The target is uL22, a protein of the large ribosomal subunit, from Leptospirillum.

Target sequence: MASAIAKNRYIRISPRKVRYVANAIRGKSVLEAMSILEVTTRGATKVVQKTLKSAVSNAIDLKIATPETLHIQEIFVDVGPVAKRIQPRAMGRAYSIKKRTSHLTIIVSN

The starting binder is an antibody Fv: VH: DVQLQESGPGLVKPSQSLSLTCTVTGYSITSDVLWNWIRQFPGNKLEWMGYIDDDGDTYYNPSLKSRISITRDTSKNQFFLQLNSVTTEDTATYYCAIIDGALDYWGQGTLVTVSA VL: DIVLTQSPTIMSVSPGEKVTLTCSASSSLYYKRLYWYQQKPGSSPKVWIYSASKLASGVPARFSGSGSGTSYSLTISSMEAEDAASYFCLQDDSLPYTFGGGTKLELK

Here is the predicted structure of the unmutated complex.
Amino acid sequence: MASAIAKNRYIRISPRKVRYVANAIRGKSVLEAMSILEVTTRGATKVVQKTLKSAVSNAIDLKIATPETLHIQEIFVDVGPVAKRIQPRAMGRAYSIKKRTSHLTIIVSN
Amino acid sequence: DVQLQESGPGLVKPSQSLSLTCTVTGYSITSDVLWNWIRQFPGNKLEWMGYIDDDGDTYYNPSLKSRISITRDTSKNQFFLQLNSVTTEDTATYYCAIIDGALDYWGQGTLVTVSA
Amino acid sequence: DIVLTQSPTIMSVSPGEKVTLTCSASSSLYYKRLYWYQQKPGSSPKVWIYSASKLASGVPARFSGSGSGTSYSLTISSMEAEDAASYFCLQDDSLPYTFGGGTKLELK
Repeated sequence: MASAIAKNRYIRISPRKVRYVANAIRGKSVLEAMSILEVTTRGATKVVQKTLKSAVSNAIDLKIATPETLHIQEIFVDVGPVAKRIQPRAMGRAYSIKKRTSHLTIIVSN
Repeated sequence: DVQLQESGPGLVKPSQSLSLTCTVTGYSITSDVLWNWIRQFPGNKLEWMGYIDDDGDTYYNPSLKSRISITRDTSKNQFFLQLNSVTTEDTATYYCAIIDGALDYWGQGTLVTVSA
Repeated sequence: DIVLTQSPTIMSVSPGEKVTLTCSASSSLYYKRLYWYQQKPGSSPKVWIYSASKLASGVPARFSGSGSGTSYSLTISSMEAEDAASYFCLQDDSLPYTFGGGTKLELK
């Protein structure tokens, strides 16, 4: 079994949103995954598409397989750095605000 | 210092709409956490109803999809539940909550009874 | 939908006994995002364990959680009177989020 990997780090989209898209294509063939992503209307879709295309290109460069024979062996999203801010509110109140990032990994194999 | 508080009518007639408000203090609803509605039936069964995220996008339990709406008002730091066409089977205690690992906050809950 | 099944539905135990509550998932939880909640009458559920094995703040050390895939458990090394409550598992690993039916733990 031969595999190729692509990683996309410091994605400025929260892990849960990226995971929602990633879960839809886990275990699928590359061709089926591309079809699913073409009809998915989430903000994280473009990032997942880009990373999948990179994994496929890496597989082609390594002469592992053609896109028709590849499947997604693994796809997962790690939590990246978190930015916390204080948001001032009227009447002297201050509320916390949290912004998250993600690291996406895709492994394709024949 | 993070608090969630449910408010709204405790009694709703069948076929009408149930509307609840969650008022959030100490944490901005524009944070990238998920703002959930959960209900607990008599007999203690829990049901996740749906959430609204920091971008205002919503996700609903398929069992409720045609009847449920979750909205927000970021200027008031509030989010809302609307459940249409209620029956007596919608009688439950309703909670608003953050569920995110260690970051877990629930309101005290509000009982809503659906009765003629 | 991932169905969470809790066994047993009711459990009566003597003080000092070891307690094991189980939560079985109908399919594997890829990120192990499994919660345990403790609920006493008149109160909202309180998170007790998250990520299958991590104790929430303030939870006594006699509690532990374990599991992976489809099988998860909550263990109390020595039952105390204050531990009598209902315990629910929840998964937020995939949508829709689902709860188990609960186990009522009673002191005997």

Residues are numbered sequentially along each chain. Binder residues are marked heavy or light, and unmarked residues belong to the target. The site spans helical residues R16, K17, R19, Y20 and N23, strand residues I75, F76, V77, K98 and R100, and loop residues S14, R26 and R42. All structures and outcomes are model predictions, untested by experiment. Each candidate is built on and compared with the best design so far, called the parent.

## Heavy D100E

This replacement lengthens heavy D100 in CDR-H3, which forms a salt bridge with R100. The candidate ranks worse. The glutamate pairs with R16 instead, suggesting that reach matters here as well as charge.

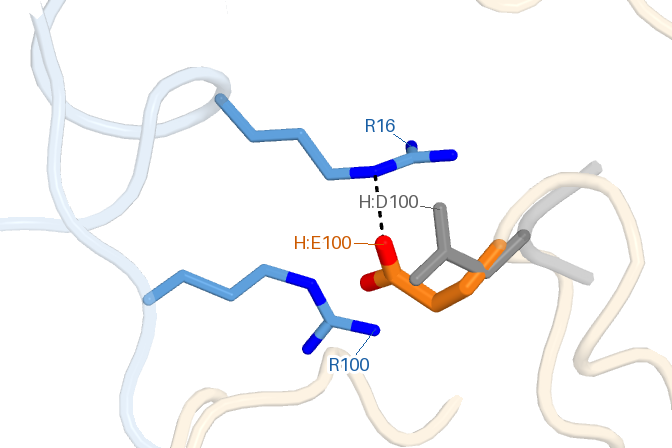
Heavy D100E is shown near R16 and R100, with the old side chain gray, the new one orange and target residues blue. Dashes in these pictures mark polar contacts in a single prediction; the text goes by what most predictions agree on, which may be fewer bonds.

## Heavy G26Y

Tyrosine replaces heavy G26 in CDR-H1, which only grazes Y95 and S96. The ranking is essentially unchanged. The new hydrogen bond with S96 runs between backbones, so the ring probably adds little.

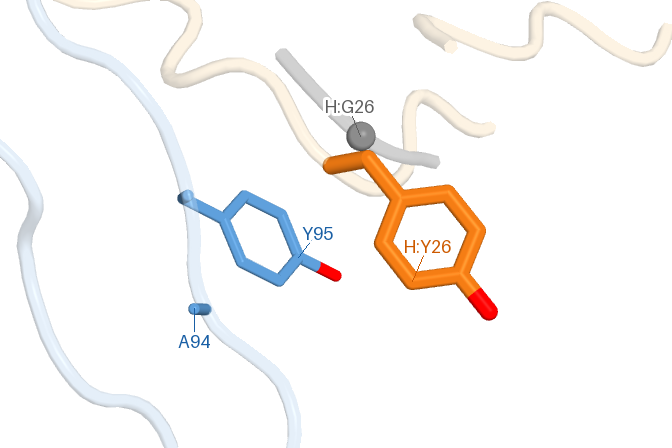
Heavy G26Y is shown with A94 and Y95.

## Light S94N

Light S94 in CDR-L3, which has no consistent target contact, becomes asparagine. The modelled interface improves, and this candidate becomes the parent. The longer amide packs against N23 and hydrogen-bonds to it, apparently bridging a gap that serine cannot. Light Y31 also gains contact with F76.

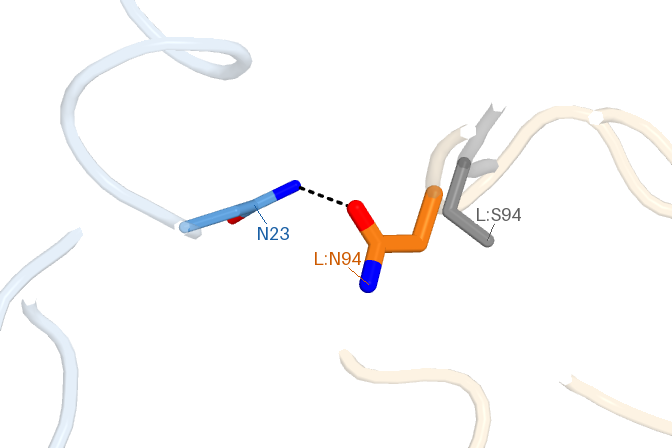
Light S94N is shown beside N23.

## Light Y31I

Isoleucine replaces light Y31 in CDR-L1, which lies against R19 and F76 and hydrogen-bonds to R26 and the V77 backbone. Predicted binding is far weaker. The binder cannot be placed reliably, plausibly because isoleucine offers neither the flat ring nor the hydroxyl.

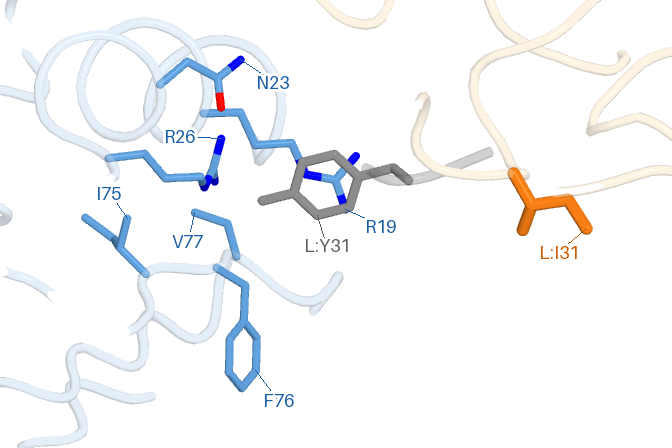
Light Y31I is overlaid on the parent's pose, with R19, R26, F76 and V77.

## Light Y97L

Light Y97 in CDR-L3, now only marginally in contact with R16, becomes leucine. The candidate ranks better and is carried forward. Leucine merely brushes R16 and Y20, so the benefit may be indirect. Heavy D32 gains contact with S14 and a salt bridge with R100, and light D92 gains a backbone hydrogen bond with Y20. Meanwhile, heavy Y59 leaves Y20, and light Y30 leaves E74 and F76.

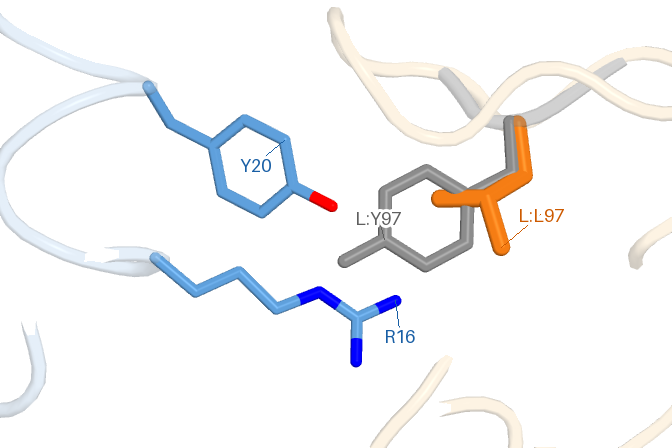
Light Y97L is shown with R16 and Y20, the earlier binder overlaid on the new pose.

## Light Y30L

Leucine replaces light Y30 in CDR-L1, which rests against R26. Predicted binding is about the same, and the parent is retained. Leucine also packs against R26, suggesting that a sizeable nonpolar side chain suffices.

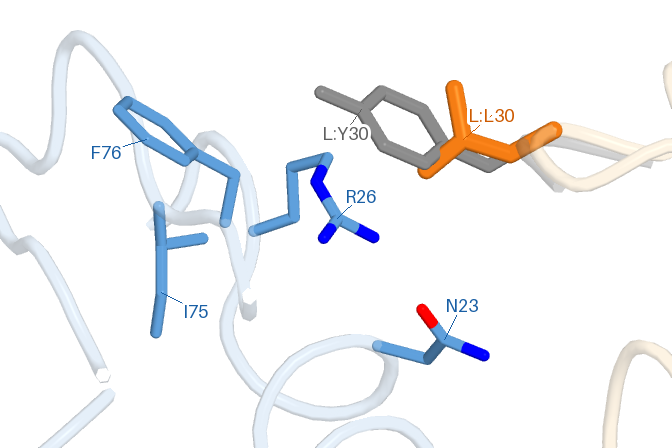
Light Y30L is shown with N23, R26, I75 and F76.

## Heavy D53W and heavy D55T

In CDR-H2, heavy D53 becomes tryptophan and heavy D55 becomes threonine. Both aspartates form salt bridges with K17. The modelled interface deteriorates. Tryptophan lies against R16 and K17, and threonine hydrogen-bonds to K17. These neutral contacts probably fail to make up for the lost charge pairing, although the individual effects cannot be separated.

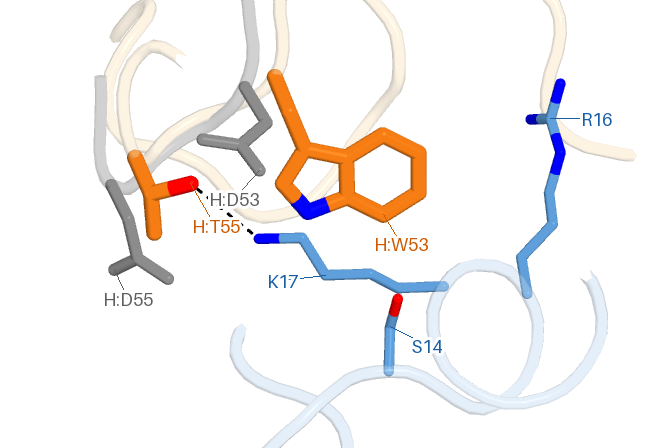
Heavy D53W and heavy D55T are shown with S14, R16 and K17.

## Light Y31G

Glycine replaces light Y31, which in this parent contacts R19 and hydrogen-bonds to the V77 backbone. The candidate ranks worse. Glycine makes no lasting target contact, consistent with the tyrosine side chain acting as an anchor.

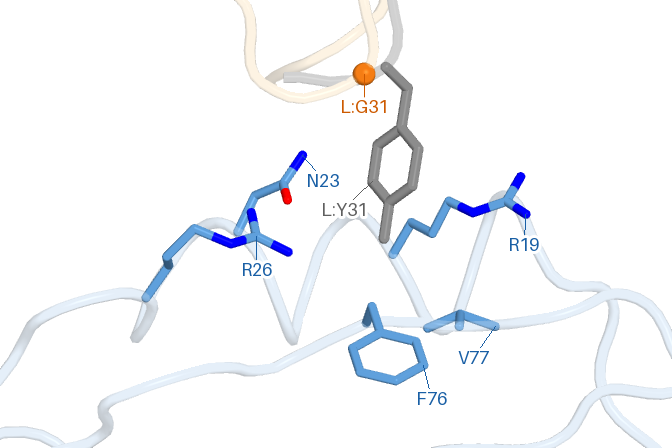
Light Y31G is shown with R19, R26, F76 and V77.

## Light Y30N

Light Y30, still resting against R26, becomes asparagine. Predicted binding is weaker. The smaller, polar residue scarcely reaches N23 and R26, and seems to lack the packing surface that tyrosine and leucine both provide.

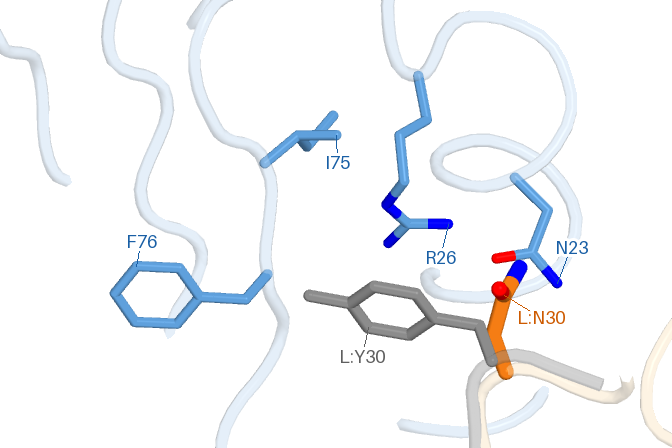
Light Y30N is shown with N23, R26, I75 and F76.

## Heavy D55Y and light Y30G

Tyrosine replaces heavy D55, a salt-bridge partner of K17, while glycine replaces light Y30, which contacts R26. The pair ranks far worse. No dependable pose emerges. Losing both charge pairing and packing is a likely cause, but neither replacement is isolated.

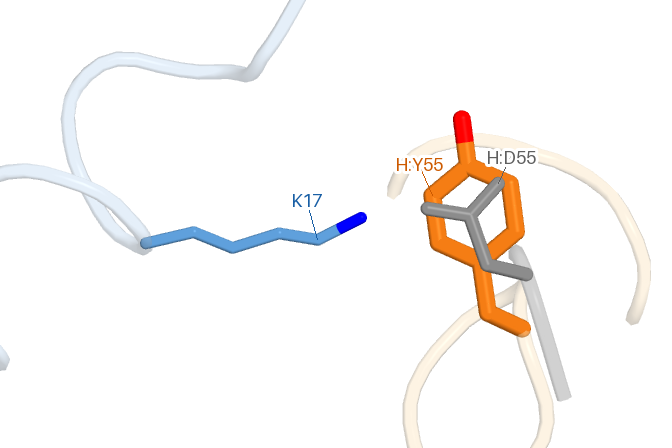
Heavy D55Y is shown beside K17.

## Light N94F

Light N94, which hydrogen-bonds to N23, becomes phenylalanine. The result is a poorer modelled interface. The ring packs against N23 but cannot supply that hydrogen bond, implying that a polar partner matters more than bulk.

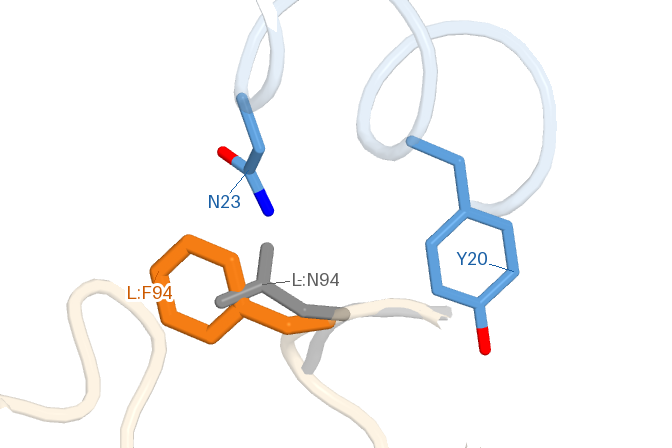
Light N94F is shown with Y20 and N23.

## Heavy L34N

Asparagine replaces heavy L34 in CDR-H1, which sits against R16 and K17. The modelled interface deteriorates sharply. Only the R16 contact remains. A polar amide may be poorly suited to lying against the hydrocarbon stems of these basic residues.

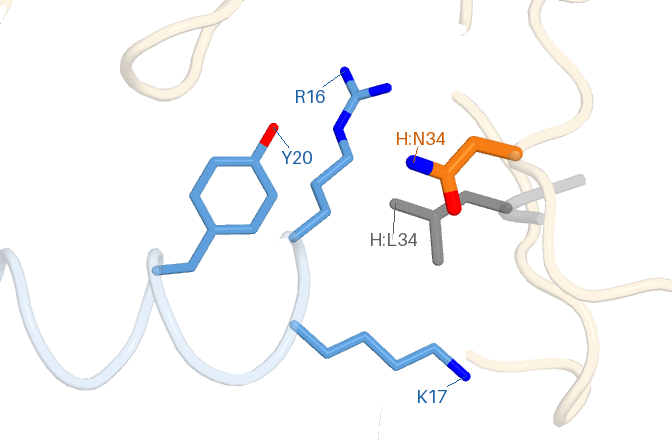
Heavy L34N is shown with R16, K17 and Y20.

## Light D93H

Light D93 in CDR-L3, whose backbone hydrogen-bonds to N23, becomes histidine. This candidate ranks worse. The backbone bond persists, so the contacts do not explain the result, though losing negative charge near a basic surface may contribute.

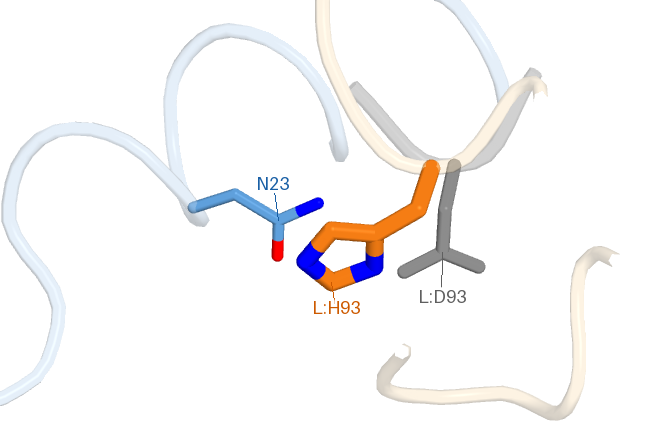
Light D93H is shown beside N23.

## Light L95G

Glycine replaces light L95 in CDR-L3, which packs against Y20. Predicted binding weakens. That contact disappears, as does the backbone hydrogen bond from light D92 to Y20, although light Y30 gains contact with F76. Leucine probably both covers the aromatic ring and steadies the loop.

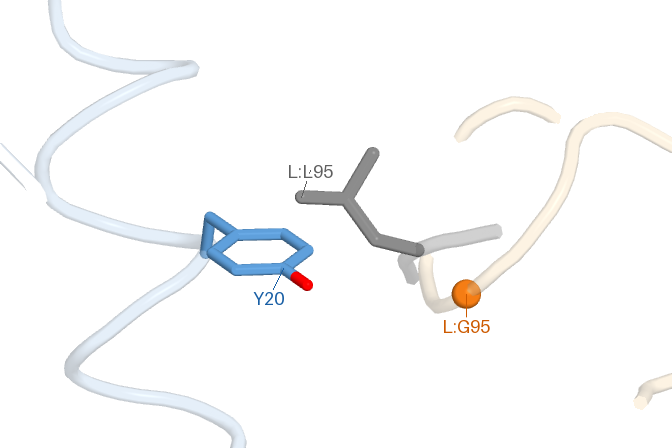
Light L95G is shown beside Y20.

## Heavy L34A and light Y30L

Heavy L34, against R16 and K17, becomes alanine, and light Y30, against R26, becomes leucine. The candidate ranks better, and both replacements pass into the parent. Alanine keeps contact with R16, while leucine only skims R26, I75 and F76. The pose shifts: heavy D32 and heavy D54 gain salt bridges with R16, heavy Y59 regains Y20, and heavy S28 loses Q87, S96 and I97. Since light Y30L alone makes little difference to the same parent, the alanine probably drives the gain, perhaps by making room without adding polarity. It may still depend on the leucine.

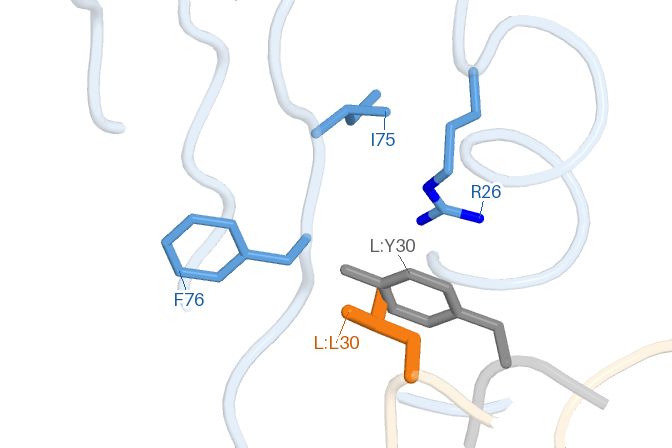
Light Y30L is shown with R26, I75 and F76.

## Light N94S

Light N94, packed against and hydrogen-bonded to N23, reverts to serine. Predicted binding is much weaker. Serine hardly reaches N23, and the pose shifts, adding heavy-chain contacts with S96, K98 and K99 but breaking the bridge between heavy D54 and R16. The asparagine thus appears to help hold the binder's orientation.

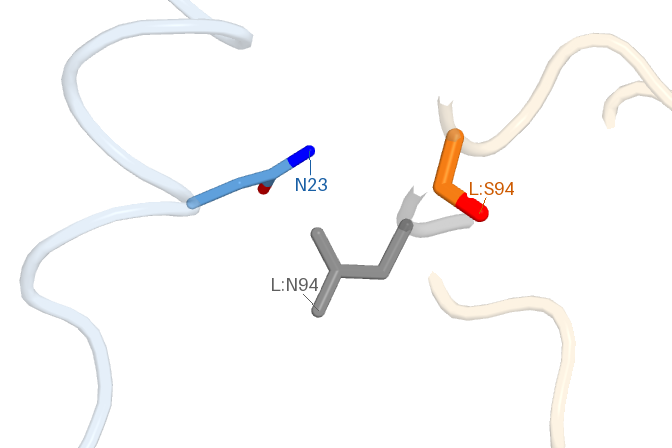
Light N94S is shown beside N23.

## Heavy D32W

Tryptophan replaces heavy D32 in CDR-H1, which forms a salt bridge with R16 and a backbone hydrogen bond with R100. The candidate ranks far worse. Its placement on the target is uncertain, and both lost charge and added bulk are plausible causes.

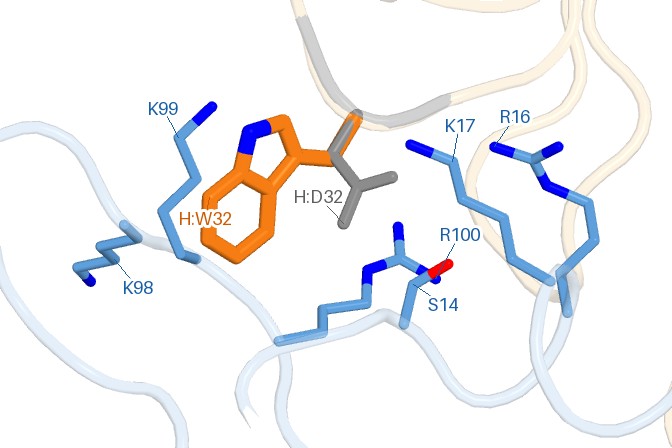
Heavy D32W is overlaid on the parent's pose, with S14, R16, K98 and R100.

## Light R33E

Light R33 in CDR-L1, whose positive charge lies close to that of R19, becomes glutamate. The modelled interface improves, and the replacement is kept. Glutamate forms a salt bridge with R19, and heavy D53 gains packing against K17. Turning repulsion into attraction is the likely explanation.

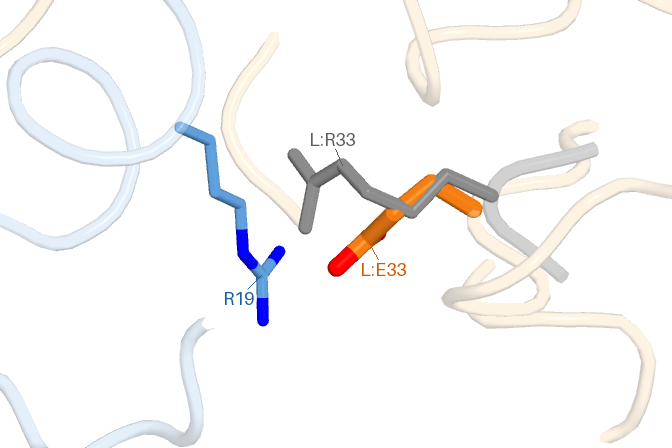
Light R33E is shown beside R19.

## The resulting design

The best design carries heavy L34A with light Y30L, light R33E, light S94N and light Y97L. It ranks far better than the starting binder, and its interface is predicted with confidence.

Final sequence: VH: DVQLQESGPGLVKPSQSLSLTCTVTGYSITSDVAWNWIRQFPGNKLEWMGYIDDDGDTYYNPSLKSRISITRDTSKNQFFLQLNSVTTEDTATYYCAIIDGALDYWGQGTLVTVSA VL: DIVLTQSPTIMSVSPGEKVTLTCSASSSLLYKELYWYQQKPGSSPKVWIYSASKLASGVPARFSGSGSGTSYSLTISSMEAEDAASYFCLQDDNLPLTFGGGTKLELK

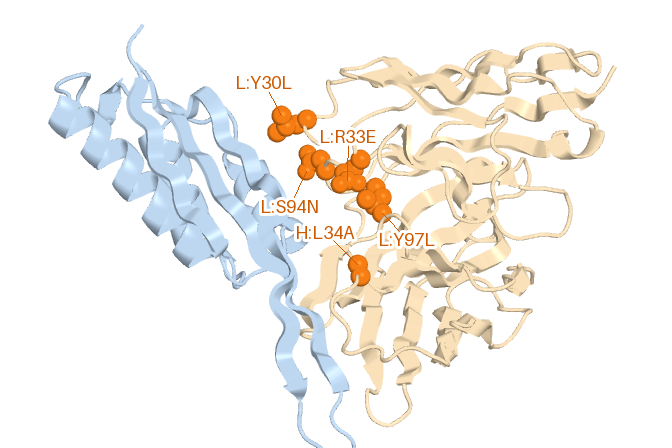
The final complex is shown with the target pale blue, the binder pale orange and side chains that differ from the start as orange spheres.

## What the target wants from a binder

The predictions favor acidic side chains facing this basic site: heavy D32 at R16, heavy D54 and heavy D55 at K17 with heavy D53 alongside, heavy D100 at R100, and light E33 at R19. Length appears to matter too, since aspartate outranks glutamate at heavy position 100.

Around these charge pairs, the models prefer tyrosine at light position 31, for packing and hydrogen bonding among R19, R26, F76 and V77, asparagine at light position 94 for N23, and leucine at light position 95 against Y20. Heavy position 34 does best small and nonpolar, at least alongside light L30. Light position 30 accepts tyrosine or leucine, while light position 97 favors leucine over tyrosine.

The predictions argue against placing positive charge near R19, trading interface acids for bulky aromatics, putting a polar amide at heavy position 34 or light position 30, and cutting packing side chains back to glycine.